User: The target is the chaperone NapD from Endozoicomonas montiporae, and the binder is a 90-residue miniprotein.
Target sequence: MKHSTIDPVNDKAFTIAGLVVHTLPGCSASVADTLNGFAGVEVHQADPTGKLVVTVEEQAGEKTMIDTISRINQTQGVMSAALVYSHQGTED
Starting binder sequence: SLLSFKEVMKAIAEIAAEIARENDEEEGAKIVVEKGNKILEENGYEISDSVIAALFFIIRLFKKRGAKEAELIMPNEDGEVVEFTIDLRQ

Computed backbone of the complex, before any changes:
């Protein structure tokens, strides 16, 4: 492995962010289906009032979190996303 | 006496870790929201049920990924960063 690319930062590290997403009325199911198709994104709750609880996972060495959150905010039917942020420890 | 917001959120996160061991995602979220709102009210704080549920889902995912601890960072009501670590090895 002497000629690998730039050193892996943390091969087992990951970051998970929690978001509360508000959608337009009547859009929660369609928005949830759309968001669940995004890499690293999971919708855990979706209610009829348009409130979604979403997690976003970023793998080690990737800098995708901000872009993914931006993509969520730009999704048709999304009015806002509020972030509950978490940082990750490493496992073996 | 009253706990600080950091102390309250850490207590809720520890409850979330305990509940994640024994309950499915839907039931666990309901329990954590209920218990979290009690602690918040007792200490003079209020946050939305969805923020409490998000904390539970994050902790559940860390446990599912085998993390031994989670460092949690969140803003308080004044926008200041609150940071604490919880043990997930239970």
């Amino acid at each position: 492995m002497k000629h690998s690319t730039i050193d892996p930062v943390n091969d087992k590290a990951f970051t998970i962010a929690g978001l509360v997403v508000h959608t337009l009325p009547g859009c929660s199911a369609s928005v949830a289906d759309t968001l669940n198709g995004f890499a690293g994104v999971e919708v855990h709750q979706a209610d009829p009032t348009g409130k979604l609880v979403v997690t976003v996972e970023e793998q080690a060495g990737e800098k995708t979190m901000i872009d993914t959150i931006s993509r969520i905010n730009q999704t048709q039917g999304v009015m806002s996303a509020a972030l509950v942020y978490s940082h990750q420890g490493t496992e073996d | 006496s009253l706990l600080s917001f950091k102390e309250v959120m850490k207590a809720i996160a520890e409850i979330a870790a305990e509940i994640a061991r024994e309950n499915d995602e839907e039931e666990g979220a309901k329990i954590v929201v209920e218990k979290g709102n009690k602690i918040l009210e007792e200490n003079g704080y209020e946050i939305s049920d969805s923020v409490i549920a998000a904390l539970f889902f994050i902790i559940r995912l860390f446990k599912k990924r085998g993390a031994k601890e989670a460092e949690l960072i969140m803003p308080n009501e004044d926008g200041e960063v609150v940071e604490f670590t919880i043990d997930l090895r239970q």
Every structure and ranking discussed here is a prediction model's reading of the interface, not a laboratory measurement. The first mutant changes the starting design in two places: Ala53→Val in helix 3 and Leu72→Lys in strand 1. How does it fare?

Advisor: It shows a large predicted loss, so the starting design remains the best design so far. Leu72 rests against the target's Ser86; Lys72 makes only slight contact there. Val53 gains contact with the target's Gln45 and Val53, but binder Glu25 loses its hydrogen bond to the target's His44. A charged side chain may suit the Leu72 site poorly, though the two changes can't be separated.

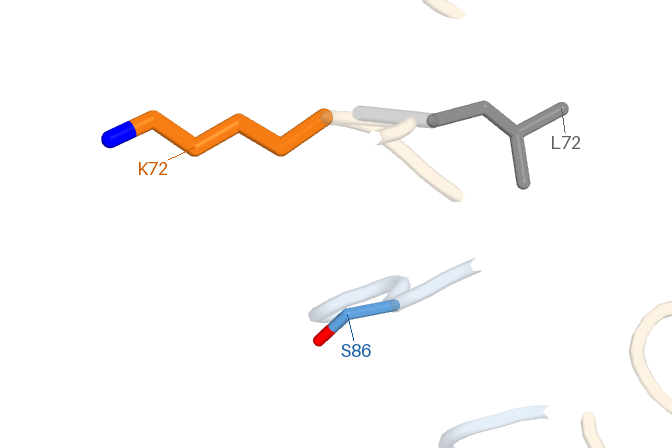
Leu72→Lys beside the target's Ser86, with the old side chain in gray, the new one in orange and the target in blue. The close-ups each come from a single predicted structure, whose polar contacts are dashed; the text follows the consensus of the predictions, so the two can differ.

User: Next, Leu61→Gln in helix 3 comes with Met74→Gln in strand 1. Does the swap to polar side chains help?

Advisor: No, this mutant is predicted to bind worse and is not kept. Leu61 packs against the target's Ile16 and Thr55. Gln61 keeps Ile16 and adds hydrogen bonds to His44, Thr55 and Glu57, yet the ranking falls. Perhaps those bonds don't repay the loss of a greasy side chain. Residue 74 makes only glancing contact either way.

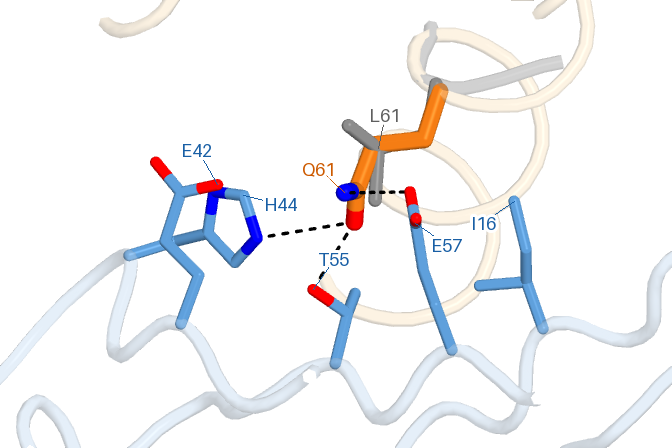
Leu61→Gln near the target's Ile16, Glu42, His44, Thr55 and Glu57.

User: What about Phe57→Trp in helix 3, together with Glu69→Leu at the start of strand 1?

Advisor: The pair is predicted to be tolerated, with no clear change in rank, and the starting design still stands as the best so far. Phe57 lies against the target's His44, Gln45 and Val53. Trp57 holds all three and adds a hydrogen bond to Gln45, while binder Glu25 loses its contacts with His44. That gain and loss may offset each other. Residue 69 hardly meets the target before or after.

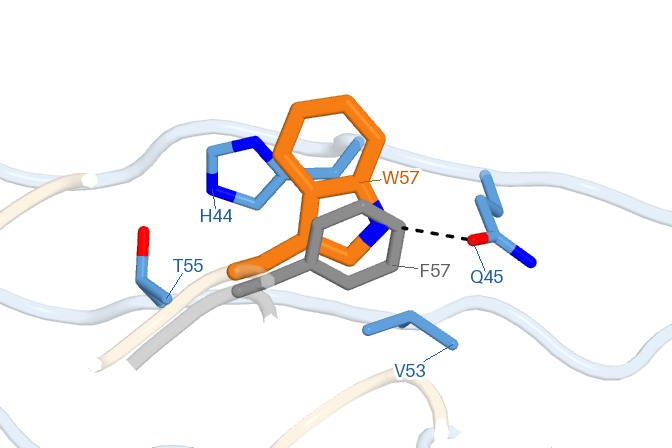
Phe57→Trp with the target's His44, Gln45, Val53 and Thr55.

User: Glu25→Thr in helix 2 is paired with Leu72→Trp in strand 1. What does the model make of that?

Advisor: It ranks lower, so neither change is carried forward. Glu25 sits close to the target's Glu42, an unfavorable like charge, but also bonds to His44; Thr25 has no steady contact at all. Trp72 trades Ser86 for the target's Tyr85 and His87, and two backbone pairings nearby, from binder Glu71 and Ile73, disappear. The bulky ring may disturb the strand's edge, but the loss at residue 25 could matter as well.

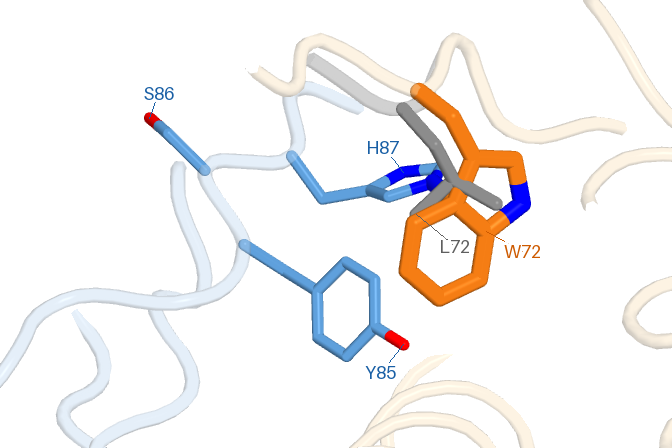
Leu72→Trp with the target's Tyr85, Ser86 and His87.

User: Now Phe57→Tyr in helix 3, with Ile73→Thr in strand 1. Better or worse?

Advisor: This is a predicted gain, and the mutant becomes the best design so far. Tyr57 keeps the packing of Phe57 on the target's His44, Gln45 and Val53 and adds a hydrogen bond to Gln45. In the strand, Ile73 packs on the target's Tyr85 and pairs with its backbone; Thr73 pairs with the backbone of Ser86 instead. A ring that also carries a hydroxyl plausibly suits this mixed patch, though the share owed to Thr73 is unknown.

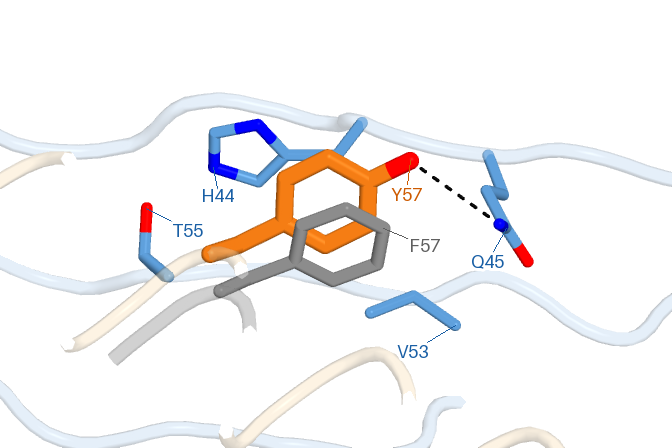
Phe57→Tyr with the target's His44, Gln45, Val53 and Thr55.

User: Starting from that design, Leu61→Ile in helix 3 joins Lys68→Ile in the loop before strand 1. What happens?

Advisor: The mutant is predicted to destabilize the complex, and the best design so far is unchanged. Leu61 now touches the target's Ile16, Thr55 and Glu57; Ile61 keeps only the first two. Lys68 bonds to the backbone of the target's Asp92, and Ile68 loses that contact entirely. An uncharged side chain can't offer Lys68's attraction to an acidic residue, which may be part of the cost.

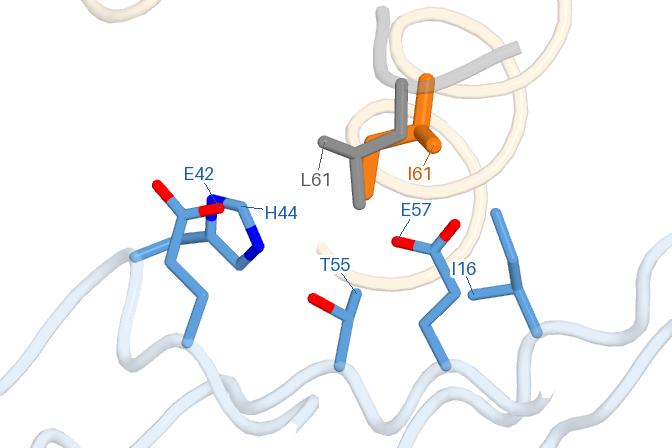
Leu61→Ile near the target's Ile16, Glu42, His44, Thr55 and Glu57.

User: Leu55→Ala in helix 3 is tried with Leu72→Phe in strand 1. Does the aromatic ring do anything for residue 72?

Advisor: The ranking stays about level, so the mutant isn't adopted. Phe72 packs on the target's Tyr85, where Leu72 has only light contact with Ser86 and His87. Ala55, though smaller, still reaches Tyr85. Elsewhere, binder Lys68 gains a salt bridge with Asp92 while Glu25 drops its bond to His44. The contacts show give and take, in keeping with a flat result.

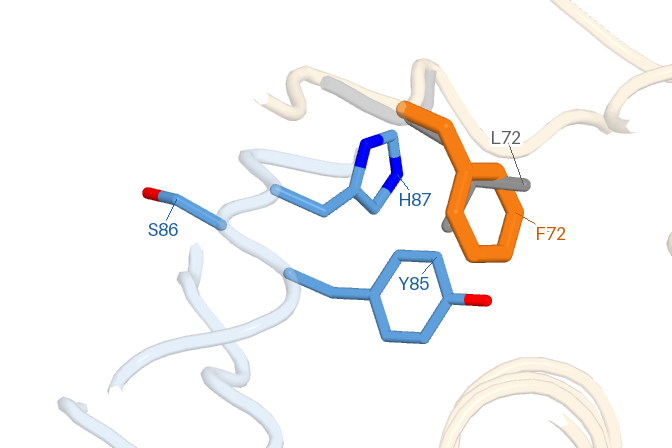
Leu72→Phe with the target's Tyr85, Ser86 and His87.

User: Then Tyr57→Phe, which restores the original ring, is combined with Arg65→Thr, also in helix 3. How does this one rank?

Advisor: Far lower: a large predicted loss, and Tyr57 and Arg65 both stay. Phe57 keeps the packing but gives up the hydrogen bond to the target's Gln45. Arg65 packs on Phe14 and forms a salt bridge with Glu57; Thr65 retains only the Phe14 contact. Losing a positive charge opposite an acidic residue is a likely contributor, but the pair was tested together.

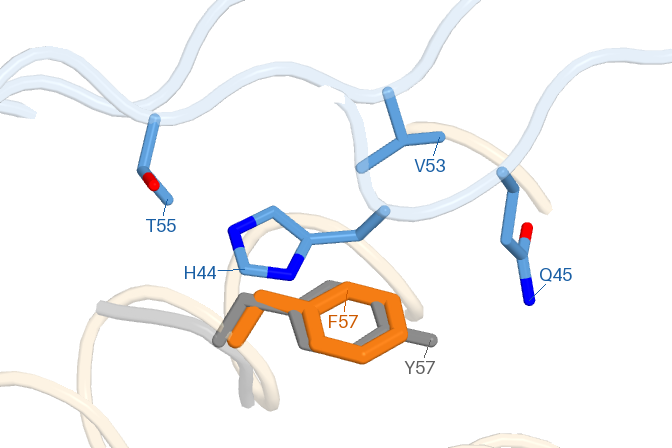
Tyr57→Phe with the target's His44, Gln45, Val53 and Thr55.

User: What if Ala29→Gly in helix 2 goes with Met74→Trp in strand 1?

Advisor: That is predicted to be strongly damaging, and the mutant is dropped. The contacts don't explain the size of the fall: Met74 and Trp74 both pack on the target's Tyr85, and Ala29 only grazes Gln45 before Gly29 loses it. Glycine tends to loosen helices, which might contribute.

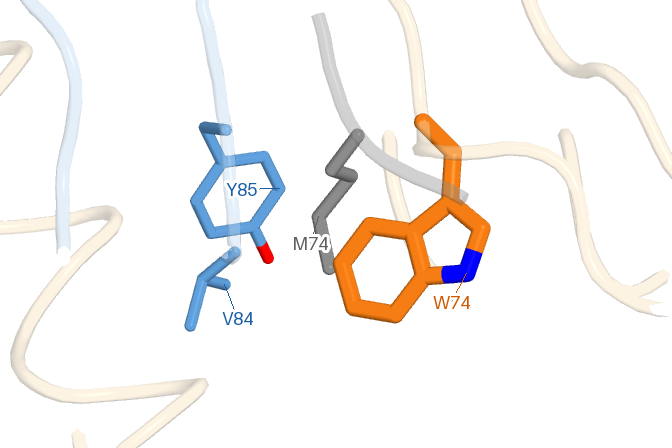
Met74→Trp with the target's Val84 and Tyr85.

User: Phe62→Tyr in helix 3 comes with Met74→Arg in strand 1. Is the extra hydroxyl as welcome here as at residue 57?

Advisor: Apparently not: the mutant is predicted to bind worse, and the best design so far holds its place. Phe62 packs on the target's Phe14, Ile16, His87 and Gly89, while Tyr62 keeps only Phe14 and Ile16. Arg74 still touches Tyr85 and adds a hydrogen bond to the backbone of Val84. The added polarity at residue 62 may fit poorly, but Arg74 could also be at fault.

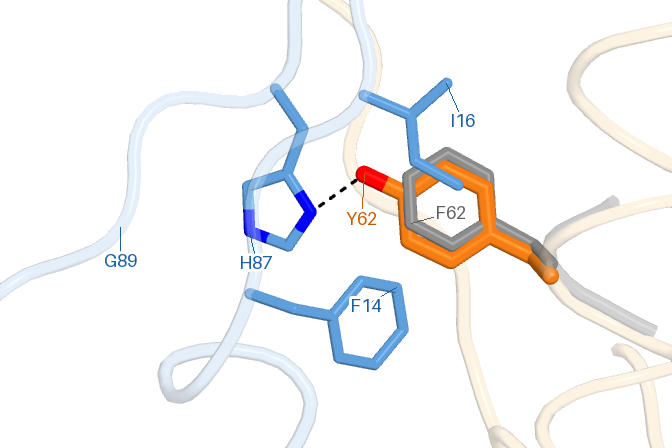
Phe62→Tyr with the target's Phe14, Ile16, His87 and Gly89.

User: Next are two acidic changes, Ser50→Asp at the start of helix 3 and Asn76→Asp in strand 1. Does the target's Lys51 reward them?

Advisor: It gains a partner, but the mutant still ranks lower and is set aside. Ser50 packs on the target's Val20 and Lys51; Asp50 keeps both, reaches Val53 and forms a salt bridge with Lys51. Residue 76 has no steady contact before or after. Nothing in these contacts accounts for the loss, a reminder that an added salt bridge doesn't guarantee a better prediction.

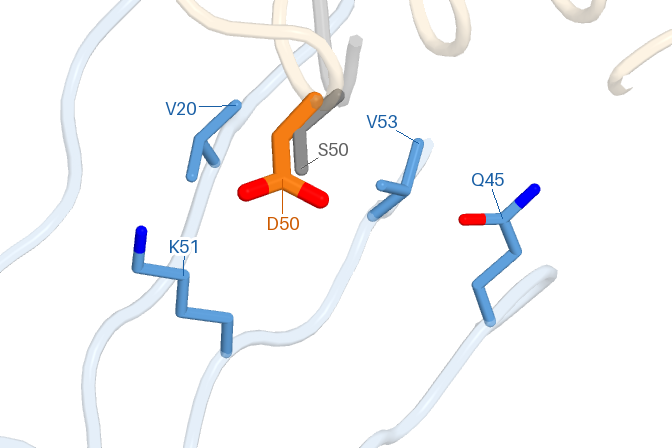
Ser50→Asp with the target's Val20, Gln45, Lys51 and Val53.

User: Two neighbors on helix 3 change together here, Ile58→Phe and Leu61→Glu. What is the outcome?

Advisor: The complex is predicted to be much less stable, and both original residues remain. Glu61 loses Ile16 and sits near the target's Glu42 and Glu57, so repulsion between like charges is a reasonable suspect. Phe58 keeps Ile16, Ala17 and Tyr85 but exchanges Gly18 for Ser86. Its own effect can't be told apart from that of Glu61.

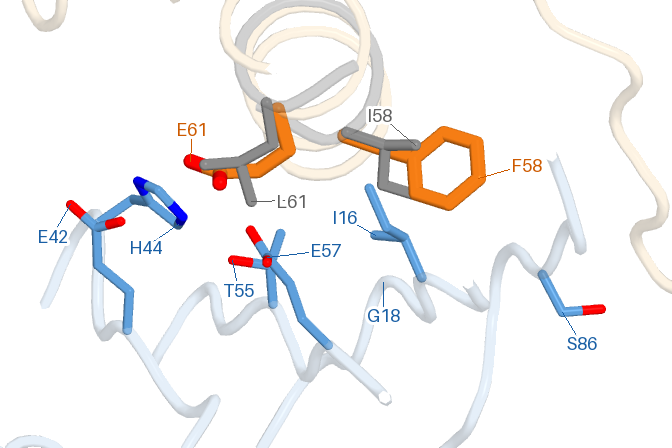
Ile58→Phe and Leu61→Glu near the target's Ile16, Gly18, Glu42, His44, Thr55, Glu57 and Ser86.

User: How about two small swaps in the middle of helix 3, Ala53→Gly and Ala54→Ser?

Advisor: Small as they are, they bring a large predicted loss, so the alanines stay. Ala53 lightly touches the target's Gln45 and Val53, and Gly53 keeps only Val53. Ser54 still packs on Tyr85, as Ala54 does. With so little contact altered, a helix loosened by glycine is one possible reason.

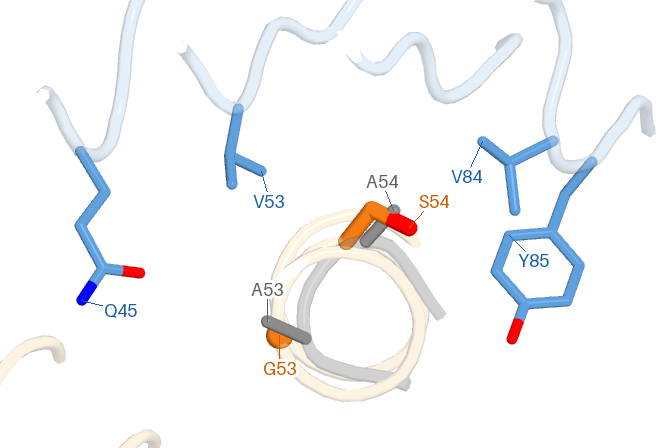
Ala53→Gly and Ala54→Ser with the target's Gln45, Val53, Val84 and Tyr85.

User: Val51→Glu and Ile58→Thr, both in helix 3, each replace a greasy residue with a polar one. Is that harmful?

Advisor: On the contrary, the mutant is predicted to be advantageous and becomes the best design so far. Val51 packs on the target's Val84 and Tyr85, while Glu51 only skims Val20. Ile58 packs on Ile16, Ala17, Gly18 and Tyr85; Thr58 keeps Ile16 and bonds to the backbone of Gly18. That bond may partly repay the lost packing. Ala53, Ala54 and Arg65 also gain contacts, though Tyr57 loses its bond to Gln45. Which change drives the gain is unclear.

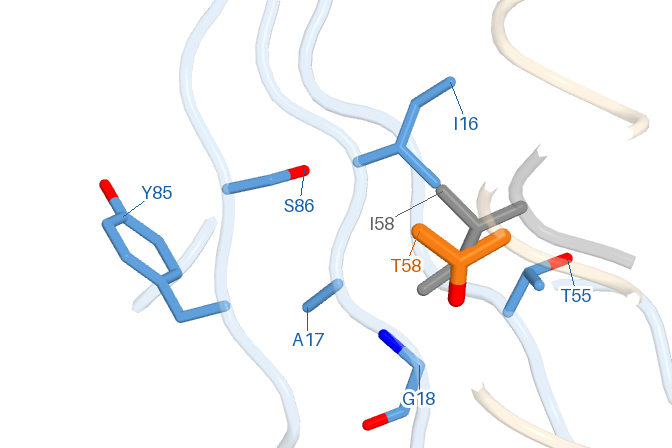
Ile58→Thr with the target's Ile16, Ala17, Gly18, Thr55, Tyr85 and Ser86.

User: On that new background, Ala54→Ile in helix 3 is paired with Glu71→Gln in strand 1. Does filling more space at residue 54 pay off?

Advisor: It doesn't; the mutant ranks lower and is not carried forward. Ala54 packs on the target's Gly18, and Ile54 adds Val53, Val84 and Tyr85. But the binder shifts its position, and Thr58 loses its bond to Gly18. Glu71's backbone pairing with His87 moves to Gln88 in Gln71. The larger side chain may force the shift, though the paired change leaves that open.

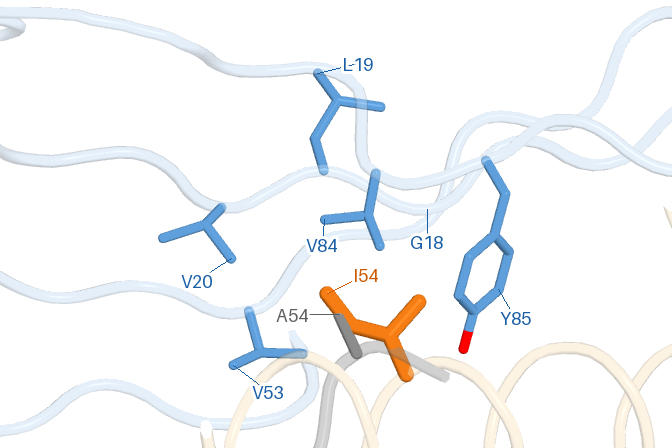
Ala54→Ile with the target's Gly18, Leu19, Val20, Val53, Val84 and Tyr85.

User: And Glu71→Thr in strand 1, with Glu80→Lys in strand 2?

Advisor: This pair is predicted to be tolerated, with the ranking essentially unchanged, so the best design so far is kept as it is. Glu71 pairs backbone to backbone with the target's His87; Thr71 only brushes His87 and its neighbors. Binder Phe62 gains packing on His87, which may offset that. Residue 80 has no steady contact in either form.

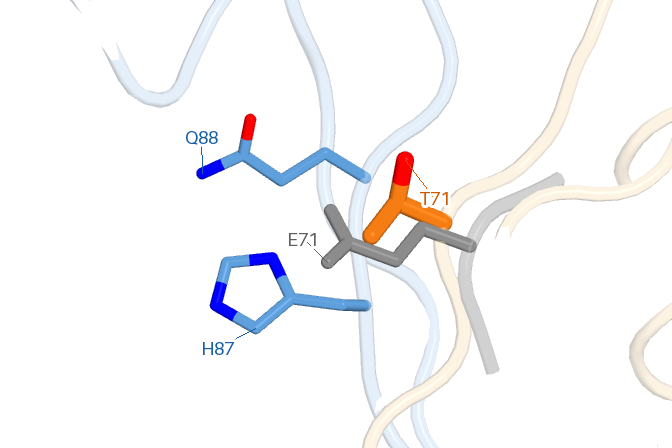
Glu71→Thr with the target's His87 and Gln88.

User: Which design is best overall, then?

Advisor: The one carrying Phe57→Tyr, Ile73→Thr, Val51→Glu and Ile58→Thr. It ranks far higher than the starting design, and its interface is predicted with confidence.
Best design sequence: SLLSFKEVMKAIAEIAAEIARENDEEEGAKIVVEKGNKILEENGYEISDSEIAALFYTIRLFKKRGAKEAELTMPNEDGEVVEFTIDLRQ

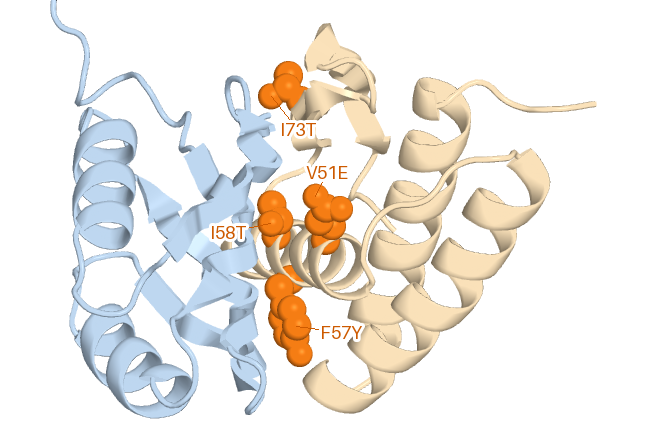
The whole complex, with the target in pale blue, the binder in pale orange and the side chains that differ from the start as orange spheres.

User: What does this target want from a binder?

Advisor: The predictions favor a helix 3 that mixes greasy and polar contacts, with strand 1 pairing along the target's edge. Residue 57 wants an aromatic ring, and Tyr looks best, packing on His44, Gln45 and Val53. Leu61 and Phe62 appear best left alone against Ile16: every replacement tried came in a lower-ranked mutant, with acidic Glu61 the clearest hazard beside Glu42 and Glu57. Arg65 suits acidic Glu57. Thr58 can bond to the backbone of Gly18, so this spot needn't be greasy.

Keep residues 53 and 54 as alanine, since both smaller and larger or more polar substitutes accompany losses. In strand 1, Thr73 belongs to the favored design, Leu72 tolerates Phe but not, it seems, Lys or Trp, and Met74 has no successful replacement. Avoid judging by contact gains alone: Gln61 and Asp50 both add polar bonds in mutants that rank lower. Nearly all these lessons come from paired changes, so they are leads for single-change tests rather than settled rules.